# Designing a minibinder against a Gp49 family protein

The target is a Gp49 family protein from Pseudomonadota, possibly just one domain of it. The binder is a helical minibinder of 93 residues.

Target sequence: MLNDQAVEQEIQEKGLTAPRVTVDHIFSMMNRVSFFFSQPAGTTSTFCHAYLDQKFYLATGHSACVSPENFDAELGRTIAERNVREQVSKRLWELEGYRLYAQLNGEKPIT

Starting binder sequence: GLSEEELEEMEEDLREIDRYLEELEEYLERAKGKASPEEVDDVAEAIYFRIMGKRNKAREQLERLAELMRRVIEDYGSPFARRAYRLLKRELQ

In silico complex, binder last:
């Protein structure tokens, strides 16, 4: 998770209290994210796929090593998972930012 | 009214969460005085989100996760664990 404490403090110091996507909101959404690992046989690649509510695809993280002798399954999962968490955080901020923008501007639901 | 498949999924989730909680606790014991706060944060964050991403979680498991986050706060001052702990306590109320 990105360290955002300094940003929150500055927002409060400047009195910027209009509606916004908050760190707590994104953190709470990350609690709804499931992670699925795969490691194709014969490769050094490990993938971690992230889904919101077990349904909505968010991102895939990847790790690999060039030399097979350096492959470690647990390390591969750790790296892929860290990578995907960074991607998920960025994706959720973008999606929720747009959703708030749309709400504030009265955009009609997609039908 | 859970289907047989839903009950099996719930039981598997609960077992996996127990395994992750044990893994985190064992890691924290091994890490005392050896691991950097940054390393501990990475491990705590990974395990926290693996647990929270499970659809089925028992209240007791979330309470134990919160206690482990409190230990990470006390021992390392972790900003991640502080936020995780606060949100867990809110959920448990």
């Amino acid at each position: 998770m990105l360290n955002d404490q300094a940003v929150e403090q500055e927002i409060q110091e400047k009195g910027l209290t209009a509606p916004r996507v908050t760190v707590d909101h994104i953190f709470s959404m990350m609690n709804r994210v499931s992670f699925f690992f795969s490691q194709p046989a014969g490769t050094t690649s490990t993938f971690c796929h992230a889904y919101l509510d077990q349904k909505f695809y968010l991102a895939t993280g990847h790790s690999a090593c060039v030399s097979p002798e350096n492959f470690d399954a647990e390390l591969g999962r750790t790296i892929a998972e860290r990578n995907v968490r960074e991607q998920v955080s960025k994706r959720l901020w973008e999606l929720e930012g747009y959703r708030l923008y749309a709400q504030l501007n009265g955009e009609k639901p997609i039908t | 009214g859970l289907s047989e498949e839903e009950l099996e999924e719930m039981e598997e989730d609960l077992r996996e969460i127990d395994r992750y909680l044990e893994e985190l606790e064992e890691y924290l014991e091994r890490a005392k005085g050896k691991a950097s706060p940054e390393e501990v944060d990475d491990v705590a964050e990974a395990i926290y989100f693996r647990i929270m991403g499970k659809r089925n979680k028992a209240r007791e498991q979330l309470e134990r996760l919160a206690e482990l986050m409190r230990r990470v706060i006390e021992d390392y001052g972790s900003p991640f664990a502080r936020r995780a702990y606060r949100l867990l306590k809110r959920e448990l109320q």

The site spans two helical stretches of the target, one carrying V23, D24, F27, S28, M30 and N31, the other T78, E81, R82 and R85. Strand residues V33, S34 and F35 and loop residue Q54 complete it. The binder faces this surface with its helices 2 and 4.

Everything here is computational: the structures are models, and each outcome comes from a prediction, not an assay. Each variant is built on the best design so far, initially the starting binder, and compared with it.

## E45->L/M52->W/A84->R

Predicted affinity decreases sharply, and the changes are dropped. In helix 2 of the starting binder, E45 forms a salt bridge with target R85 and M52 rests against target N31. In helix 4, A84 touches target F27. Leucine cannot pair with a charge, and tryptophan and arginine need more room, but the variant has no reliable docked structure to show which matters.

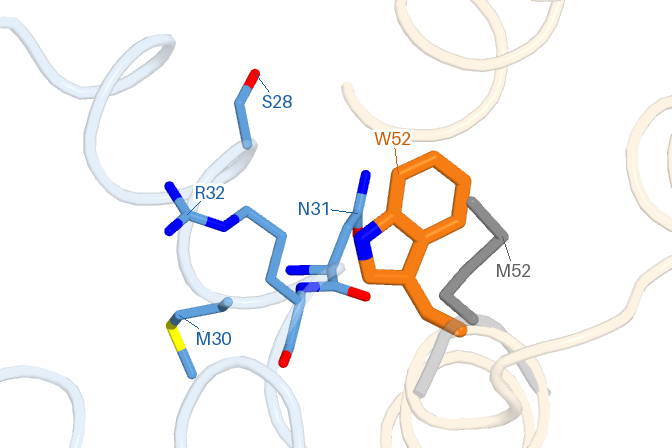
M52->W laid onto the earlier design's pose near target S28, M30, N31 and R32, with the old side chain gray, the new one orange and target residues blue. These views use one predicted model apiece and draw its polar contacts as dashes; the discussion ignores those that don't recur across predictions.

## A46->H/F49->Y/P79->E

This variant ranks far lower and cannot be placed confidently on the target. Binder F49, in helix 2, normally nestles among target F27, M30, F35 and R85. Tyrosine would bring a hydroxyl into that largely nonpolar patch, while histidine adds bulk where A46 only grazes target E81 and R85. Either could be costly. P79, in helix 4, has no lasting contact to lose.

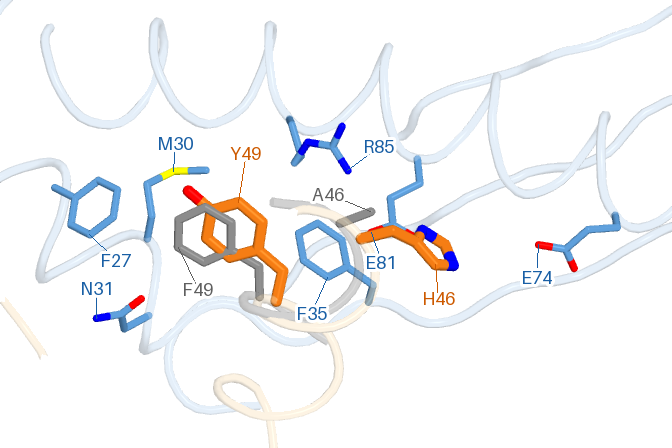
F49->Y and A46->H near target F27, M30, F35, E81 and R85.

## D42->Y/A46->T/R55->K

The variant ranks lower. In binder helix 2, Y42 lies against target R82 but gives up the salt bridge D42 makes there. T46 gains a hydrogen bond to target R85, and K55, in the following loop, touches target Q54 more fully than arginine does. These gains may not repay the lost charge pair.

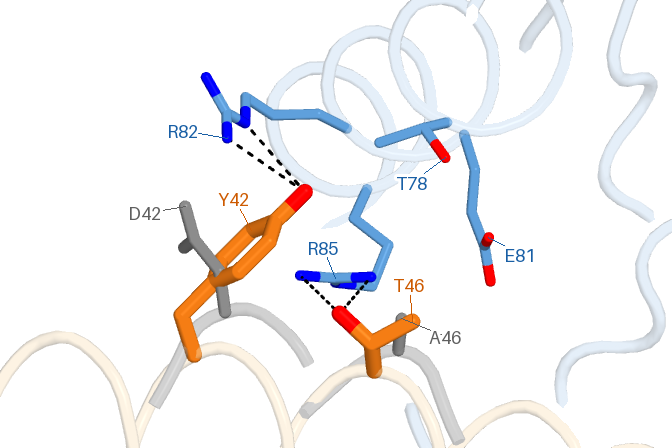
D42->Y and A46->T beside target T78, E81, R82 and R85.

## D42->Y/Y48->L/M52->F

Predicted affinity falls steeply, leaving no dependable model of the complex. All three changes lie in binder helix 2. The acid facing target R82 is gone again, and leucine replaces Y48, whose ring contacts target F27 and N31 and which hydrogen-bonds to N31. Phenylalanine at 52 adds bulk beside that same asparagine. A polar part of the site is thus offered less polar partners, a plausible mismatch.

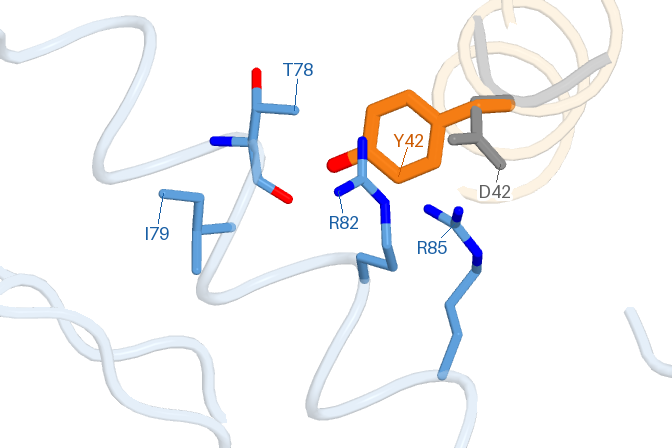
D42->Y laid onto the earlier design's pose, near target T78, I79, R82 and R85.

## Y20->E/D42->E/L87->Y

Predicted affinity increases, and this becomes the best design so far, with all three changes carried forward. Binder E42 keeps the negative charge but reaches one carbon farther, forming salt bridges with both target R82 and R85. In helix 4, L87 touches only target F27, whereas Y87 also covers S28 and N31. Position 20, in helix 1, stays off the interface.

Elsewhere, binder F49 gains contact with target N31, G53 loses a backbone hydrogen bond to target Q54, and A84 eases away from target F27. The longer acid and broader ring are both reasonable explanations, though neither is tested alone.

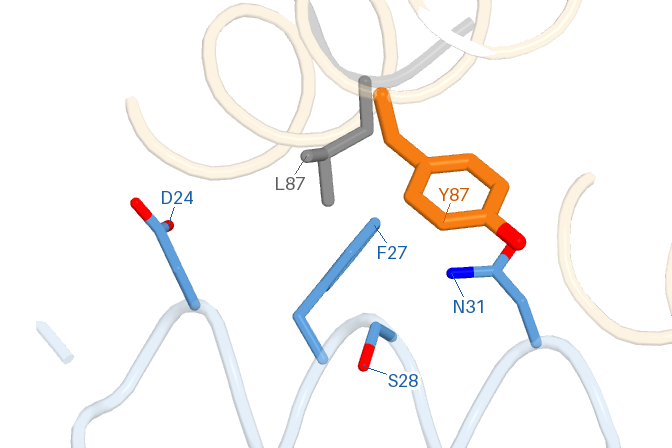
L87->Y beside target D24, F27, S28 and N31.

## R19->K/R50->K/G53->S

Though the substitutions are chemically modest, the variant ranks far lower. In binder helix 2, K50 still touches target E81 but lacks the salt bridge that R50 makes. S53 puts a side chain against target F35 where glycine has none, and F49 loses contact with target N31. Position 19, in helix 1, remains out of contact. The broken bridge and crowding by the target strand are the likelier causes.

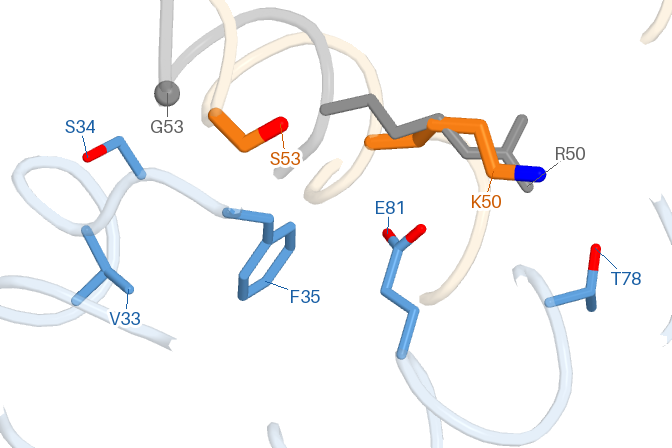
G53->S and R50->K near target V33, S34, F35, T78 and E81.

## R55->L/R82->T/Y87->S

A large decrease in predicted affinity follows, and the binder's placement becomes uncertain. Its loop residue R55 only brushes target Q54, and its own R82, in helix 4, only brushes target Q5. Y87 has much more to lose, since serine is too small to cover target F27, S28 and N31. That makes the missing ring the leading suspect.

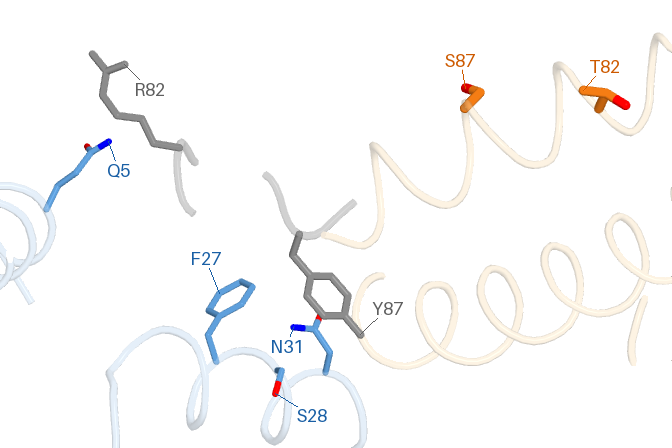
Y87->S and R82->T laid onto the earlier design's pose, near target Q5, F27, S28 and N31.

## Y48->Q/F49->L/R55->N

This combination ranks much lower, with no trustworthy bound arrangement. It removes the neighbouring rings of binder helix 2, both of which lean on target F27 and N31. Glutamine can hydrogen-bond and leucine is hydrophobic, but neither offers a broad aromatic face. That probably matters more than the faint contact between binder loop residue 55 and target Q54.

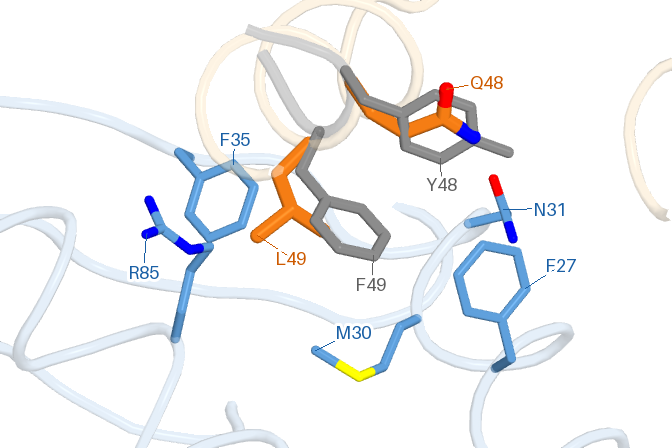
F49->L and Y48->Q laid onto the earlier design's pose, near target F27, M30, N31, F35 and R85.

## E42->L/Y87->F/K89->E

Predicted affinity decreases. Binder F87 touches the same target residues as tyrosine, namely F27, S28 and N31, and position 89 in helix 4 makes no lasting contact before or after. The clear difference is at binder position 42, where leucine rests on target R82 but forms no salt bridge with it or with R85. The lost charge is the simplest explanation.

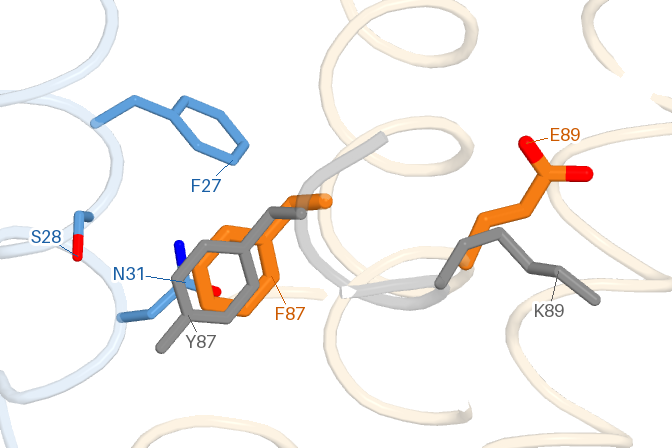
Y87->F and K89->E, with target F27, S28 and N31.

## Y48->F/F49->Y/R83->F

The variant drops far down the ranking and yields no convincing complex. Binder position 48 loses the hydroxyl that can bond to target N31, while 49 gains one beside nonpolar target F27 and M30. In helix 4, R83 normally lies along target V23 and F27 and pairs with D24, and phenylalanine cannot supply that charge. Any of the three could contribute.

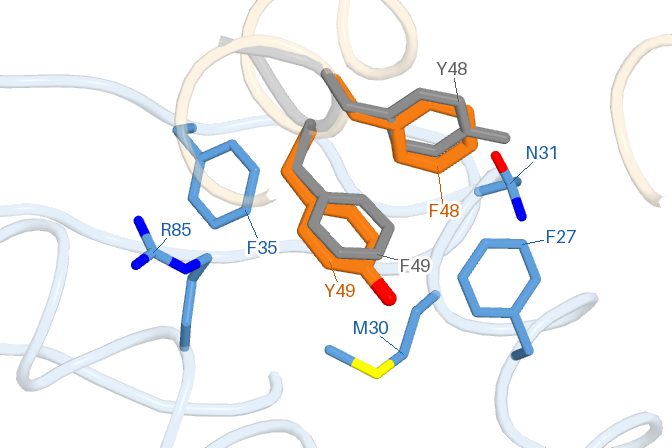
F49->Y and Y48->F laid onto the earlier design's pose, near target F27, M30, N31, F35 and R85.

## E42->Y/F49->Y/F80->S

Predicted affinity is much reduced, and the docking is unreliable. The binder loses its acid opposite target R82 and R85, and serine removes the helix 4 ring that F80 sets against target F27. Tyrosine at 49 has now appeared in three heavy losses. This suggests its hydroxyl fits poorly, although other interface changes accompany it each time.

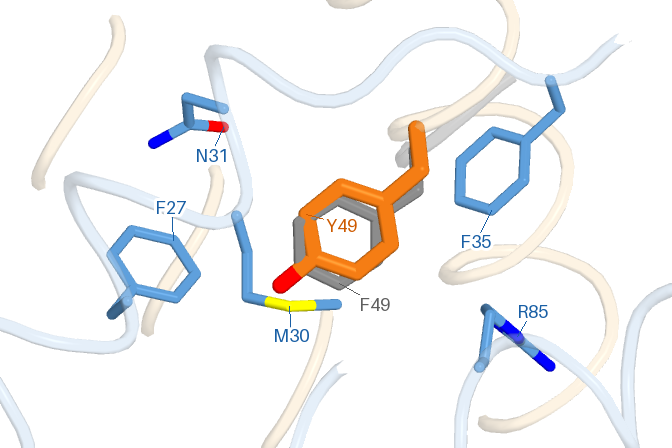
F49->Y among target F27, M30, N31, F35 and R85.

## E45->K/A46->L/R83->F

This variant ranks below the best design so far. Binder K45 still touches target R85, but a like charge replaces the salt bridge. F83 keeps contact with target V23 and F27 and reaches Q5, yet cannot pair with D24. L46 adds contact with target T78 and E81, while binder E42 loses its bridge to target R82 and F49 leaves target N31. Extra packing seems a poor trade for charge pairing here.

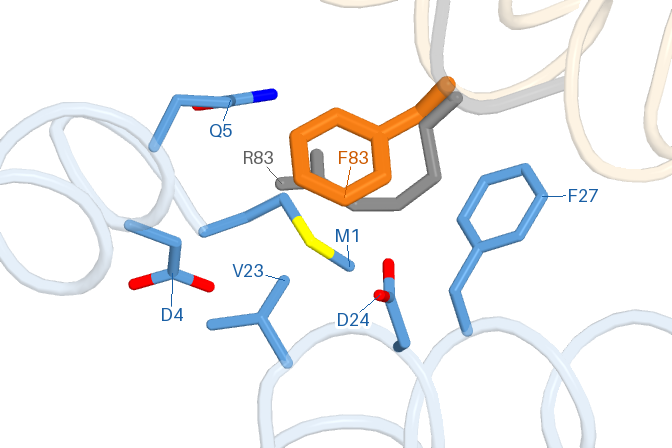
R83->F near target Q5, V23, D24 and F27.

## E42->R/R50->K/R86->K

Predicted affinity decreases greatly. Binder R42 makes no stable contact, as expected of a positive residue facing target R82 and R85. K50 hydrogen-bonds to target T78 and, through backbone, to E81, but again forms no salt bridge. In helix 4, K86 preserves the bridge to target D24.

Binder G53 gains a backbone hydrogen bond with target F35 and R55 settles on target Q54, while F49 loses target N31. The missing charge pairs at 42 and 50 probably outweigh these gains.

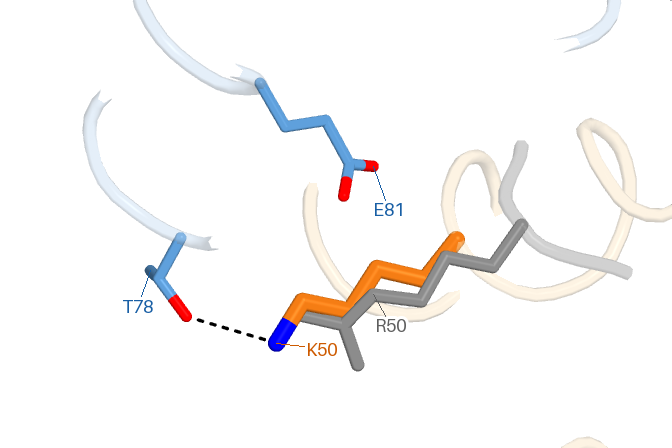
R50->K beside target T78 and E81.

## E42->M/F80->L/A84->L

The ranking falls a long way. Binder M42 touches target T78 instead of pairing with the arginines. In helix 4, L84 gains contact with target F27, but L80 loses it, as do binder Y48 and F49, and R83 leaves target V23.

Binder R50 now pairs with target E74 while approaching the like charge of R77, and G53 regains its backbone bond to target Q54. The pattern suggests a shifted binder with a disrupted aromatic cluster around target F27.

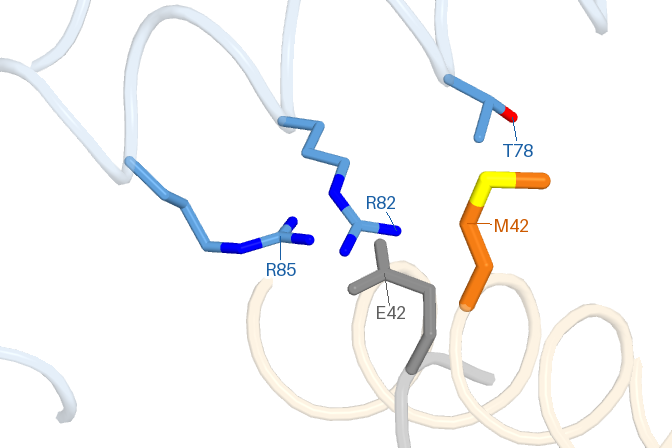
E42->M near target T78, R82 and R85.

## A46->W/F49->L/R86->N

This variant also ranks far lower. Binder W46 spreads over target F35, F37, E81 and R85 and hydrogen-bonds to E81. However, L49 retains only target M30 and R85, losing F27 and N31. Binder N86 gives up the bridge to target D24, and R50 no longer packs against target E81. A large new contact apparently cannot offset losses across the existing interface.

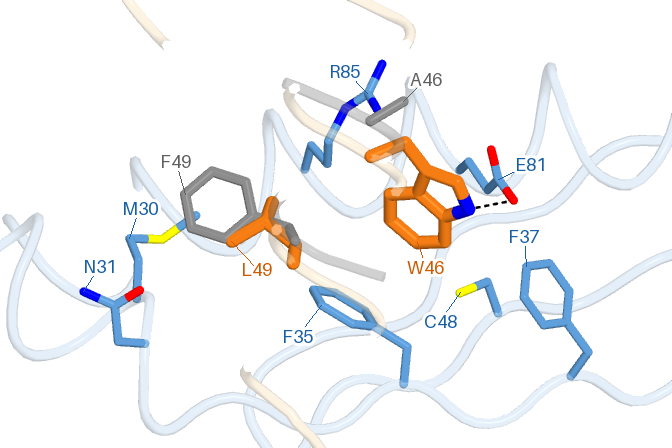
F49->L and A46->W near target M30, N31, F35, F37, E81 and R85.

## M52->R/I73->A/P79->E

The variant ranks higher and becomes the best design so far, so all three changes are kept. Like methionine, binder R52 lays a long, flexible chain against target N31, but its polar tip adds a hydrogen bond. Binder F49 gives up its own contact with that asparagine.

A73 in helix 3 and E79 in helix 4 stay clear of the target, although they could affect the binder's fold. The new hydrogen bond is the most direct explanation, but it is not isolated. P79->E also appears in an earlier heavy loss, a reminder that a group's outcome does not describe each member.

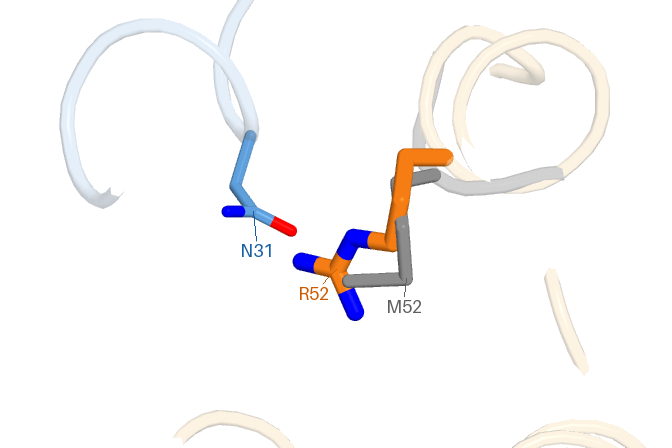
M52->R beside target N31.

## D41->E/A58->S/A66->M

Predicted affinity is essentially unchanged, and the best design so far stands. Binder positions 41 in helix 2, 58 in a loop and 66 in helix 3 have no lasting target contact with either side chain. Lengthening the acid at 41 gains it no partner, unlike the same substitution at 42.

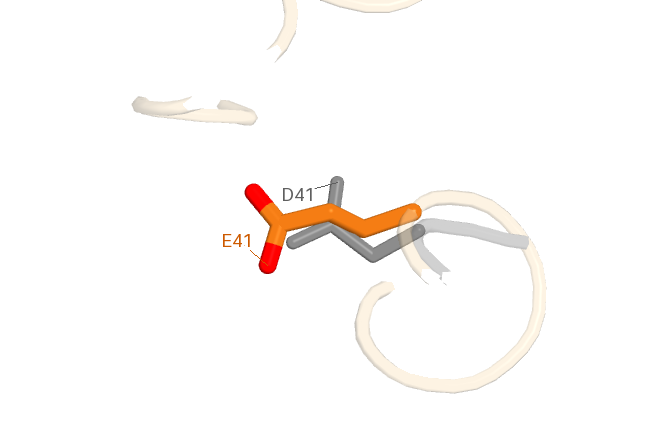
D41->E, with no target residue close enough to draw.

## E23->K/E26->K/A66->M

This variant ranks about level and is not adopted. It reverses two charges in binder helix 1, yet K23 only grazes target E74, and K26 and M66 make no steady contact. An opposite charge at the rim seems to add little without forming a salt bridge.

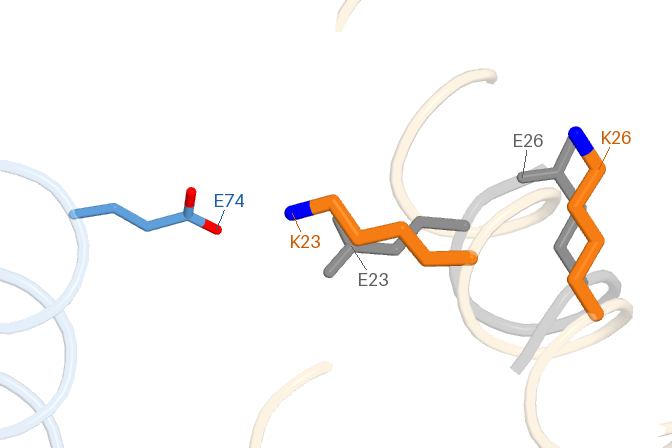
E23->K and E26->K, with target E74.

## A58->S/A66->M/R82->E

The ranking holds steady, and these changes are left out. None of the three binder positions is in lasting contact before or after, including position 82 in helix 4, whose charge is reversed. Binder E42 picks up some packing against target R82, with no evident benefit.

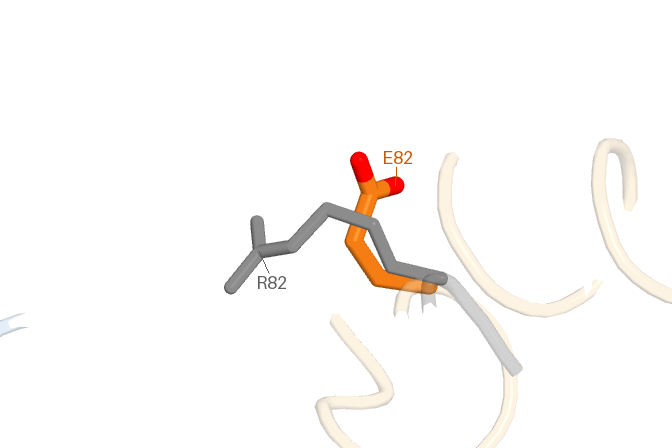
R82->E in the binder, with no target residue near enough to draw.

## The resulting design

The best design overall combines Y20->E/D42->E/L87->Y with M52->R/I73->A/P79->E. It ranks far higher than the start, and its interface is predicted with confidence.

Final binder sequence: GLSEEELEEMEEDLREIDRELEELEEYLERAKGKASPEEVDEVAEAIYFRIRGKRNKAREQLERLAELMRRVAEDYGSEFARRAYRYLKRELQ

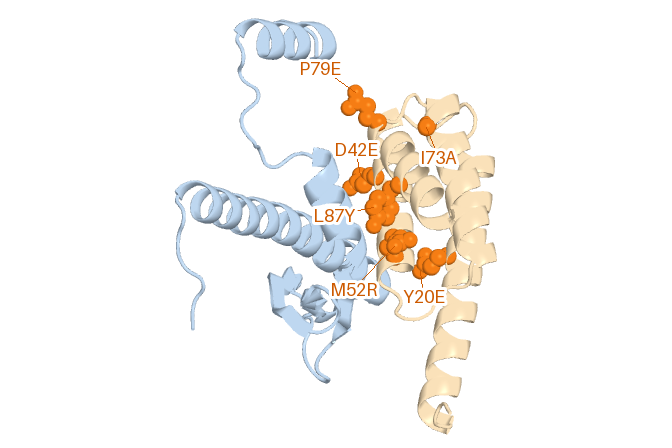
The whole final complex, with the target pale blue, the binder pale orange and side chains that differ from the start as orange spheres.

## What this target wants from a binder

The predictions favor an aromatic cluster around target F27, built from binder Y48, F49, F80 and Y87. F49 also reaches target M30 and R85, and Y87 extends over target S28 and N31. Beside the cluster, they favor hydrogen-bonding partners for target N31, supplied by binder Y48 and R52.

They also favor matched charges around this core. Binder E42 and E45 pair with target R82 and R85 respectively in the final model, binder R50 pairs with target E81, and binder R83 and R86 pair with target D24.

Every variant that removes the acid at binder position 42 or 45, shrinks an interface ring, or replaces R50 or R83 ranks lower. So does every one with tyrosine at 49, an aromatic residue at 52, or more bulk at 46, 53 or 84. Because changes come in groups, these are patterns to avoid, not proven individual effects. Overall, the predictions favor keeping the rings and charge pairs, then extending their reach with side chains suited to the neighbouring target residues.